Student: The target is an anti-sigma factor antagonist from Eubacteriales.

Target sequence: MLLKKDRRGSGLGSLEIKKQRNILIVSIYGEFDLSAADYCRRDIDQKMREYGAKHILFDLDGVTFIDSSGLGVILGRYRKVTEQGGKVAISNASPKILRILELAGLSRLISIYPDASNALRQLA

Starting nanobody: QVQLQESGGGLVQAGGSLRLSCVASGRNFSDLIMVWFRQAPGKERKFVAAIRDTRTAYAESVKGRFTISRDNAKNTVHLQMNSLKPEDTAVYYCHSFDRKTYESYWGKGTQVTVSS

Tutor: All structures and outcomes here are computed predictions of the interface, not measurements.

Student: Numbering sequentially, the first design changes binder Ser30 to Glu and Ala57 to Thr. Ser30 makes no steady contact, while Ala57, in CDR2, rests against target Thr64. Is it correct that this outperforms the start?

Tutor: Correct, predicted binding improves greatly, making this the current lead. Thr57 hydrogen-bonds to target Thr64 and packs against target Leu12, Gly30 and Glu31, though binder Ile33 loses target Ser14. Glu30 finds no steady partner. Threonine's hydroxyl and methyl plausibly explain the gain, but neither change is isolated.

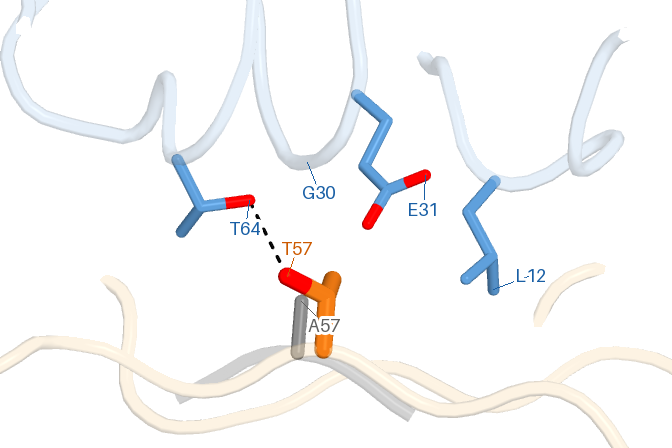
Ala57 to Thr beside target Leu12, Gly30, Glu31 and Thr64, with the old side chain gray, the new orange and the target blue. The close-ups each come from a single predicted structure, whose polar contacts are dashed; the description keeps to bonds found in a majority of the models.

Student: Take Thr57 to Ile with Ala50 to Gly, where Ala50 grazes target Leu12. Does that weaken the interaction?

Tutor: Yes, sharply in the prediction, and no reliable pose emerges. Isoleucine lacks the hydroxyl that bonds to target Thr64, and glycine may loosen the binder's strand.

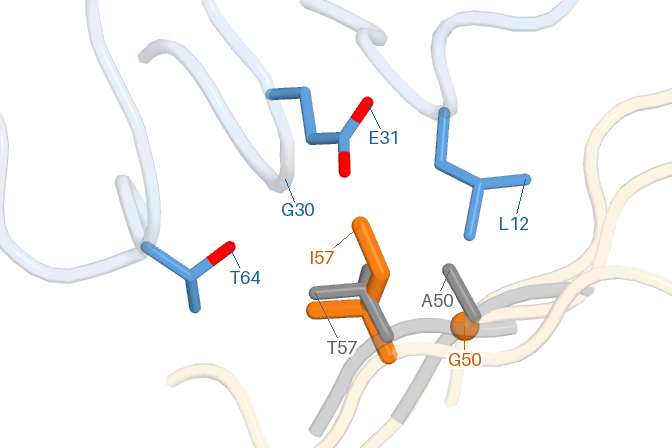
Thr57 to Ile and Ala50 to Gly, near target Leu12 and Thr64.

Student: Binder Arg55 bonds to the backbone of target Gly9 and lies against target Ser10 and Leu12. Arg99, in CDR3, leans on target Tyr39. Is Arg55 to Gln with Arg99 to Gln worse than the current lead?

Tutor: Yes, it is predicted to be far worse, with no dependable placement. Glutamine is shorter and uncharged, so arginine's reach or charge may matter at either site.

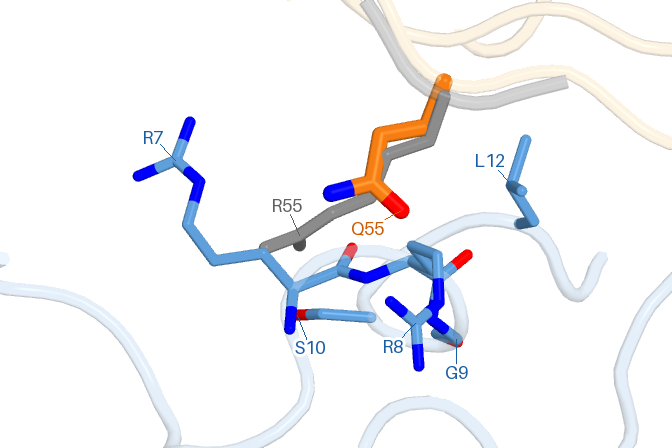
Arg55 to Gln beside target Gly9, Ser10 and Leu12.

Student: Consider Thr57 to Ser with Phe97 to Leu. Phe97, in CDR3, covers target Ser14, Leu15 and Tyr39. Is stronger binding predicted?

Tutor: No, it appears much weaker, and the pose is uncertain. Serine keeps the hydroxyl but drops the methyl, while leucine gives up a flat ring. Either could cost packing.

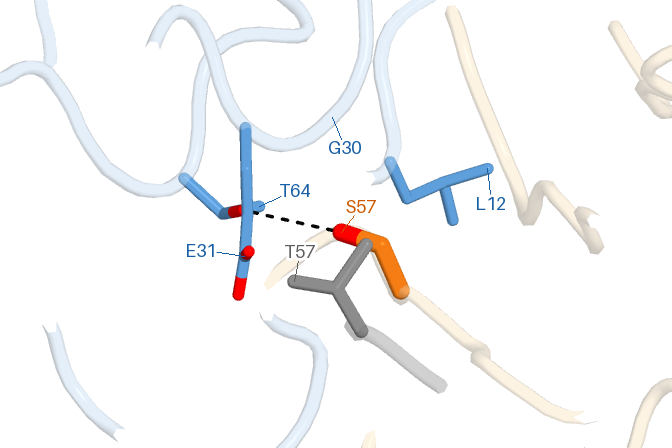
Thr57 to Ser near target Leu12, Gly30, Glu31 and Thr64.

Student: Binder Thr56 only brushes target Leu12 and Glu31, beside the bond from Thr57 to target Thr64. Does Thr56 to Trp with Thr57 to Leu outperform the current lead?

Tutor: No, it is predicted to underperform badly, without a convincing pose. Leucine cannot make that bond, and tryptophan may crowd the loop.

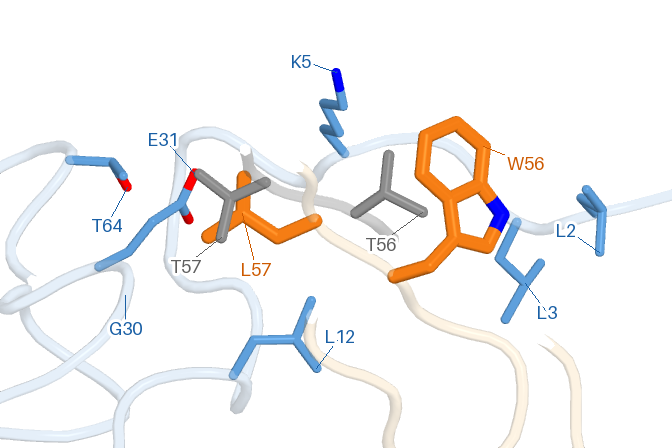
Thr57 to Leu and Thr56 to Trp, near target Leu12, Glu31 and Thr64.

Student: What about Arg55 to Ser with Thr57 to Ser? Both original residues touch target Leu12. Does the interaction weaken?

Tutor: Yes, modelled binding falls steeply and no pose is trustworthy. The serines remain polar but are smaller, which suggests that polarity alone cannot hold CDR2 against these target loops.

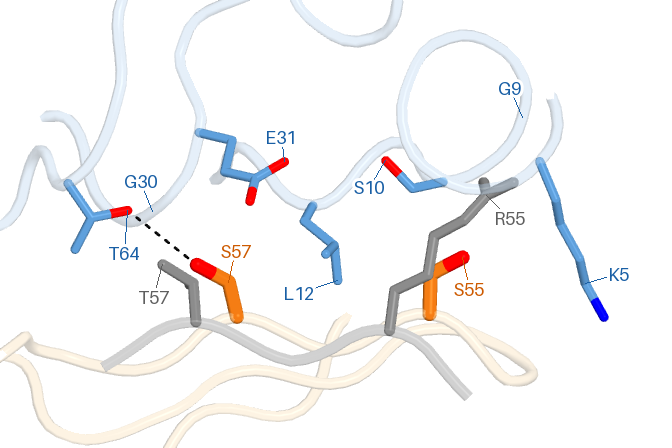
Thr57 to Ser and Arg55 to Ser, near target Gly9, Ser10, Leu12 and Thr64.

Student: Now Thr57 to Phe with Phe97 to Arg, replacing the partners of target Thr64 and Leu15. Is that worse?

Tutor: Yes, far worse by prediction, with no settled position. A ring may be too large at 57, and a charge at 97 may be costly to bury.

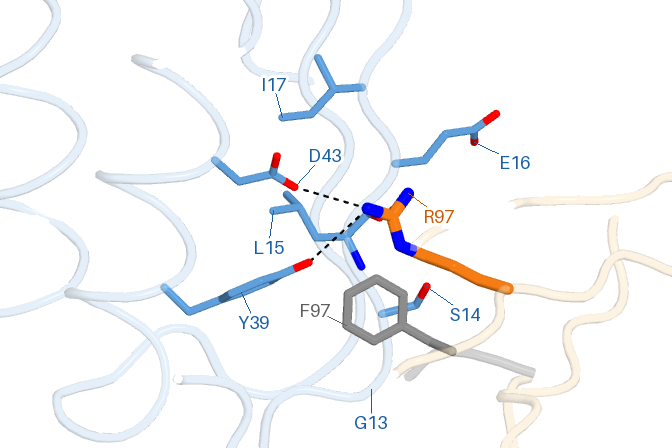
Phe97 to Arg beside target Ser14, Leu15 and Tyr39.

Student: Binder Ile51 just reaches target Leu12, and Tyr102, in CDR3, lies against target Tyr39 and Asp43. Is Ile51 to Leu with Tyr102 to Asp predicted to bind more strongly?

Tutor: No, it appears to bind far more weakly, with no credible pose. The new aspartate could repel target Asp43, or leucine could disturb the base of CDR2.

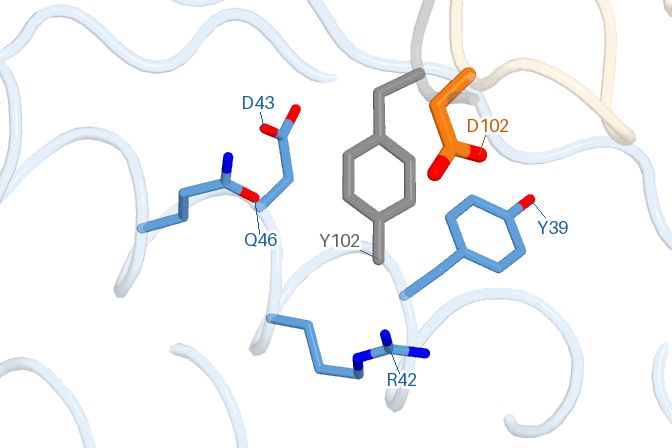
Tyr102 to Asp, laid onto the earlier design's pose, near target Tyr39 and Asp43.

Student: Would Thr57 to Ile with Arg99 to Glu outperform the current lead? The old residues contact target Thr64 and Tyr39, respectively.

Tutor: No, it is expected to fall far short, and its placement is unresolved. The hydroxyl at 57 disappears, and the reversed charge at 99 may suit the target's aromatic ring poorly.

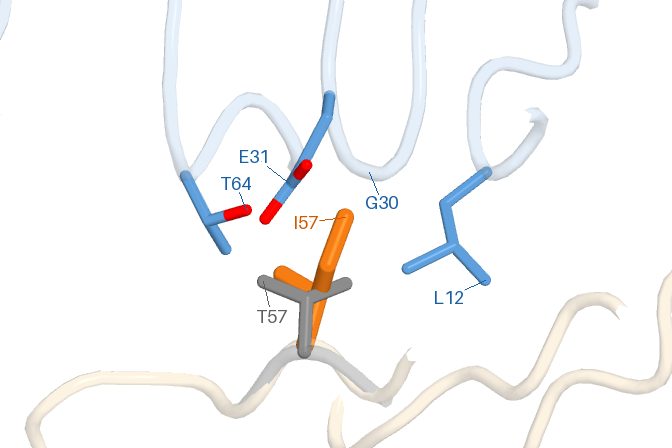
Thr57 to Ile, laid onto the earlier design's pose, near target Gly30, Glu31 and Thr64.

Student: Ile33, in CDR1, packs against target Leu12, and Arg99 against target Tyr39. Does Ile33 to Pro with Arg99 to Tyr weaken the interaction?

Tutor: Yes, the predicted loss is large, leaving no reliable pose. Proline may distort the binder's backbone, and a rigid tyrosine may not fit where flexible arginine does.

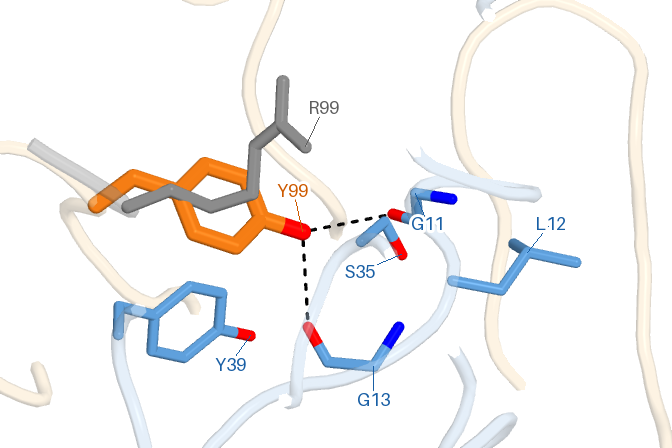
Arg99 to Tyr near target Ser35 and Tyr39.

Student: Is Ile51 to Tyr with Thr57 to Ser worse? Ile51 meets target Leu12 lightly, and Thr57 more closely.

Tutor: Yes, it is computed to be much worse, with no clear binding position. Tyrosine's bulk or the missing methyl could be responsible, and the pairing cannot separate them.

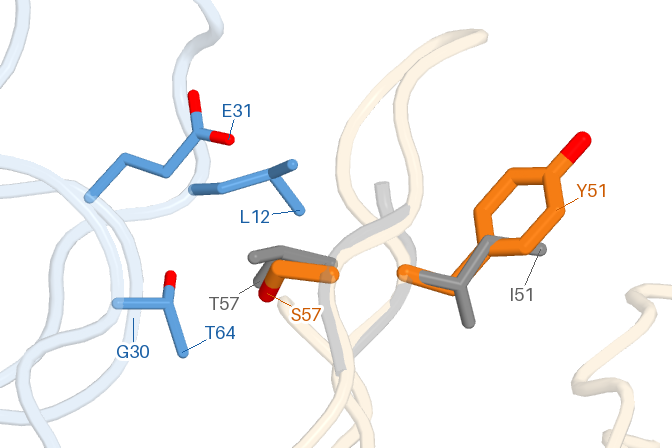
Thr57 to Ser and Ile51 to Tyr, laid onto the earlier design's pose, near target Leu12 and Thr64.

Student: Take Ile33 to Asn with Ser104 to Lys. Ile33 rests on target Leu12, and Ser104, in CDR3, skims target Glu16. Is stronger binding predicted?

Tutor: No, it appears much weaker. Asn33 and Lys104 bond to the backbone of target Leu12 and Leu15, respectively, and the binder shifts. Its Arg55 gains a salt bridge to target Glu31, and its Arg52 trades packing on target Gly11 for contacts with target Arg8 and Ser10. Its Arg45 loses the salt bridge to target Glu16, and its Phe47 leaves target Gly30. These exchanges do not clearly explain the drop.

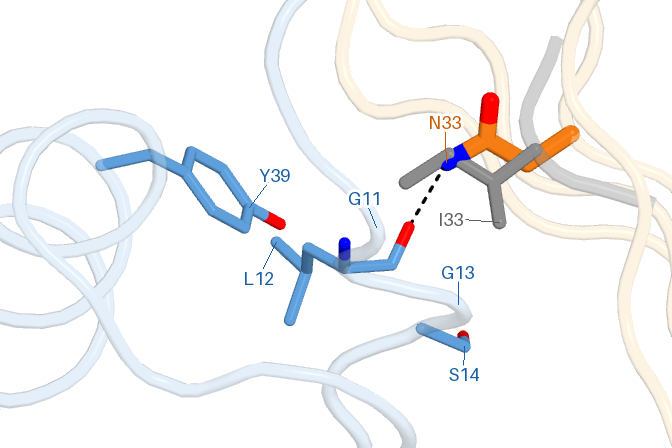
Ile33 to Asn beside target Leu12, Gly13 and Ser14.

Student: Does Ile51 to Leu with Phe97 to Thr beat the current lead? Ile51 grazes target Leu12, while Phe97 spans target Ser14, Leu15 and Tyr39.

Tutor: No, it is predicted to underperform by far, with no dependable pose. Threonine probably covers too little of that surface, though the leucine may contribute.

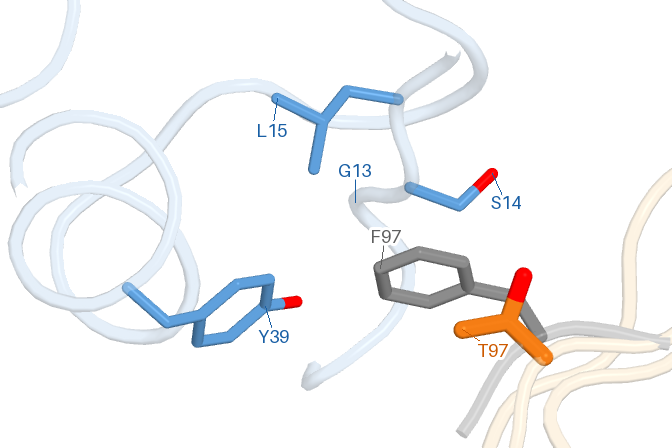
Phe97 to Thr, laid onto the earlier design's pose, near target Ser14, Leu15 and Tyr39.

Student: Arg55 bonds to target Gly9, and Thr56 lightly touches target Leu12 and Glu31. Does Arg55 to Ile with Thr56 to Met weaken the interaction?

Tutor: Yes, heavily in the model, and the pose is indeterminate. Hydrophobic side chains seem poorly matched to the exposed backbone of this glycine-rich target loop.

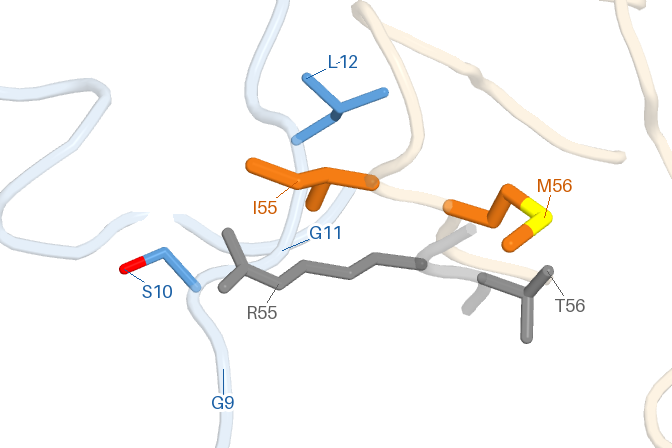
Arg55 to Ile and Thr56 to Met, beside target Gly9 through Leu12.

Student: Tyr102 packs against target Tyr39 and Asp43, while binder Glu103 has no steady partner. Is Tyr102 to Gly with Glu103 to Arg worse?

Tutor: No, it is predicted to be better, and becomes the current lead. Gly102 only brushes target Asp43, and Arg103 makes no steady contact, so the contacts do not explain the gain. Evidently the ring is dispensable in this pairing. A more positive loop near target Asp43 might help, which would also fit the loss with aspartate at 102.

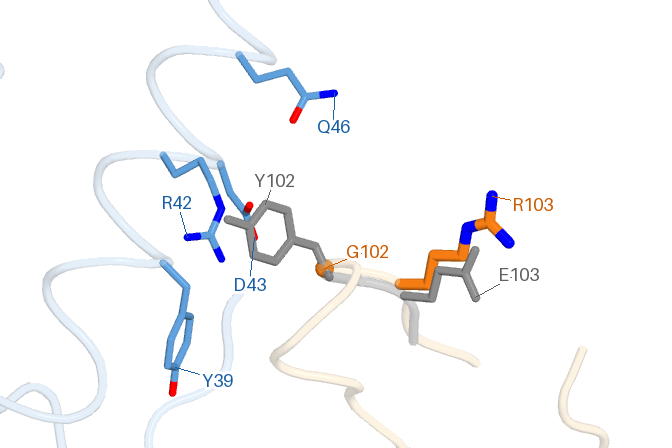
Tyr102 to Gly and Glu103 to Arg, near target Tyr39, Arg42 and Asp43.

Student: Ile33 lies against target Leu12. Arg52, in CDR2, bonds to the backbone of target Ser10 and Gly11 and packs on the latter. Is Ile33 to Ser with Arg52 to Gln predicted to bind more strongly?

Tutor: Yes, it appears stronger, and takes over as the current lead. Ser33 bonds to the backbone of target Leu12 and packs against target Gly13, while Gln52 keeps the bond to target Ser10 and packs there.

The pose shifts, bringing binder Val35, Asp53 and Thr54 to target Gly13, Arg8 and Asp6, respectively. Binder Lys46 loses packing on target Asp61, Phe47 leaves target Gly30, and Arg55 releases its bond to target Gly9. Smaller side chains may let the target loop settle closer. Asn33 makes the same backbone bond in a much weaker predicted design, so that bond alone is insufficient.

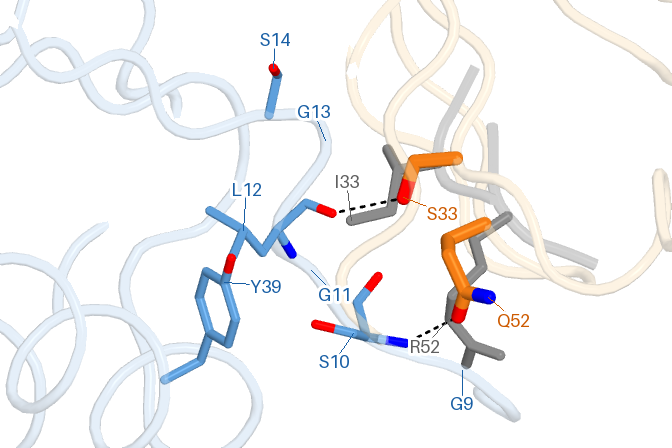
Arg52 to Gln and Ile33 to Ser, beside target Ser10 through Gly13.

Student: In this pose, binder Arg55 runs along target Arg7 through Gly11, near the like charge of Arg7. It bonds backbone to backbone with target Arg8, hydrogen-bonds to target Ser35, and forms salt bridges with target Glu31 and Asp33. Thr57 still bonds to target Thr64. Does Arg55 to Gln with Thr57 to Leu outperform the current lead?

Tutor: No, it is predicted to underperform greatly, with no reliable pose. Glutamine cannot form salt bridges and leucine has no hydroxyl, which probably undoes CDR2's hold.

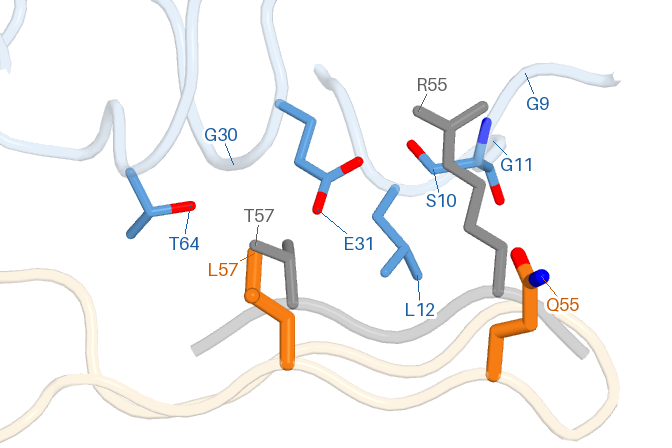
Arg55 to Gln and Thr57 to Leu, near target Ser10, Glu31 and Thr64.

Student: Which design is best overall, and what does this target want?

Tutor: The best carries Ser30 to Glu, Ile33 to Ser, Arg52 to Gln, Ala57 to Thr, Tyr102 to Gly and Glu103 to Arg. It has a confidently modelled interface and is predicted to bind far better than the start.

Final sequence: QVQLQESGGGLVQAGGSLRLSCVASGRNFEDLSMVWFRQAPGKERKFVAAIQDTRTTYAESVKGRFTISRDNAKNTVHLQMNSLKPEDTAVYYCHSFDRKTGRSYWGKGTQVTVSS

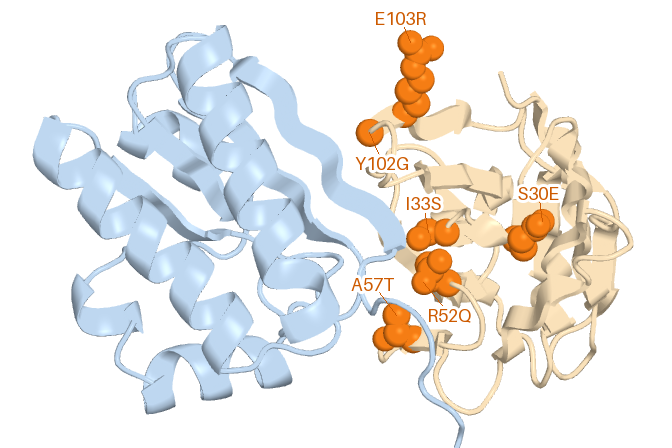
The final complex, with the target pale blue, the binder pale orange and the changed side chains as orange spheres.

Tutor: The predictions favor a long, positive arginine at binder position 55, reaching target Glu31 and Asp33, and a compact threonine at 57, bonding to target Thr64. They favor serine at 33 together with glutamine at 52, both engaging the backbone of the target's glycine-rich loop.

In CDR3, they favor aromatic Phe97 and long Arg99 against target Tyr39, with His95 bonding to target Ser14, and they accept Gly102 paired with Arg103. In the unchanged framework, Phe37 and Phe47 cover target Tyr29, and Lys46 pairs with target Asp61.

They disfavor replacing binder Arg55, Thr57, Phe97 or Arg99, even conservatively, and putting an acid at 102 or proline at 33. Because every change comes paired with another, each of these preferences remains an inference.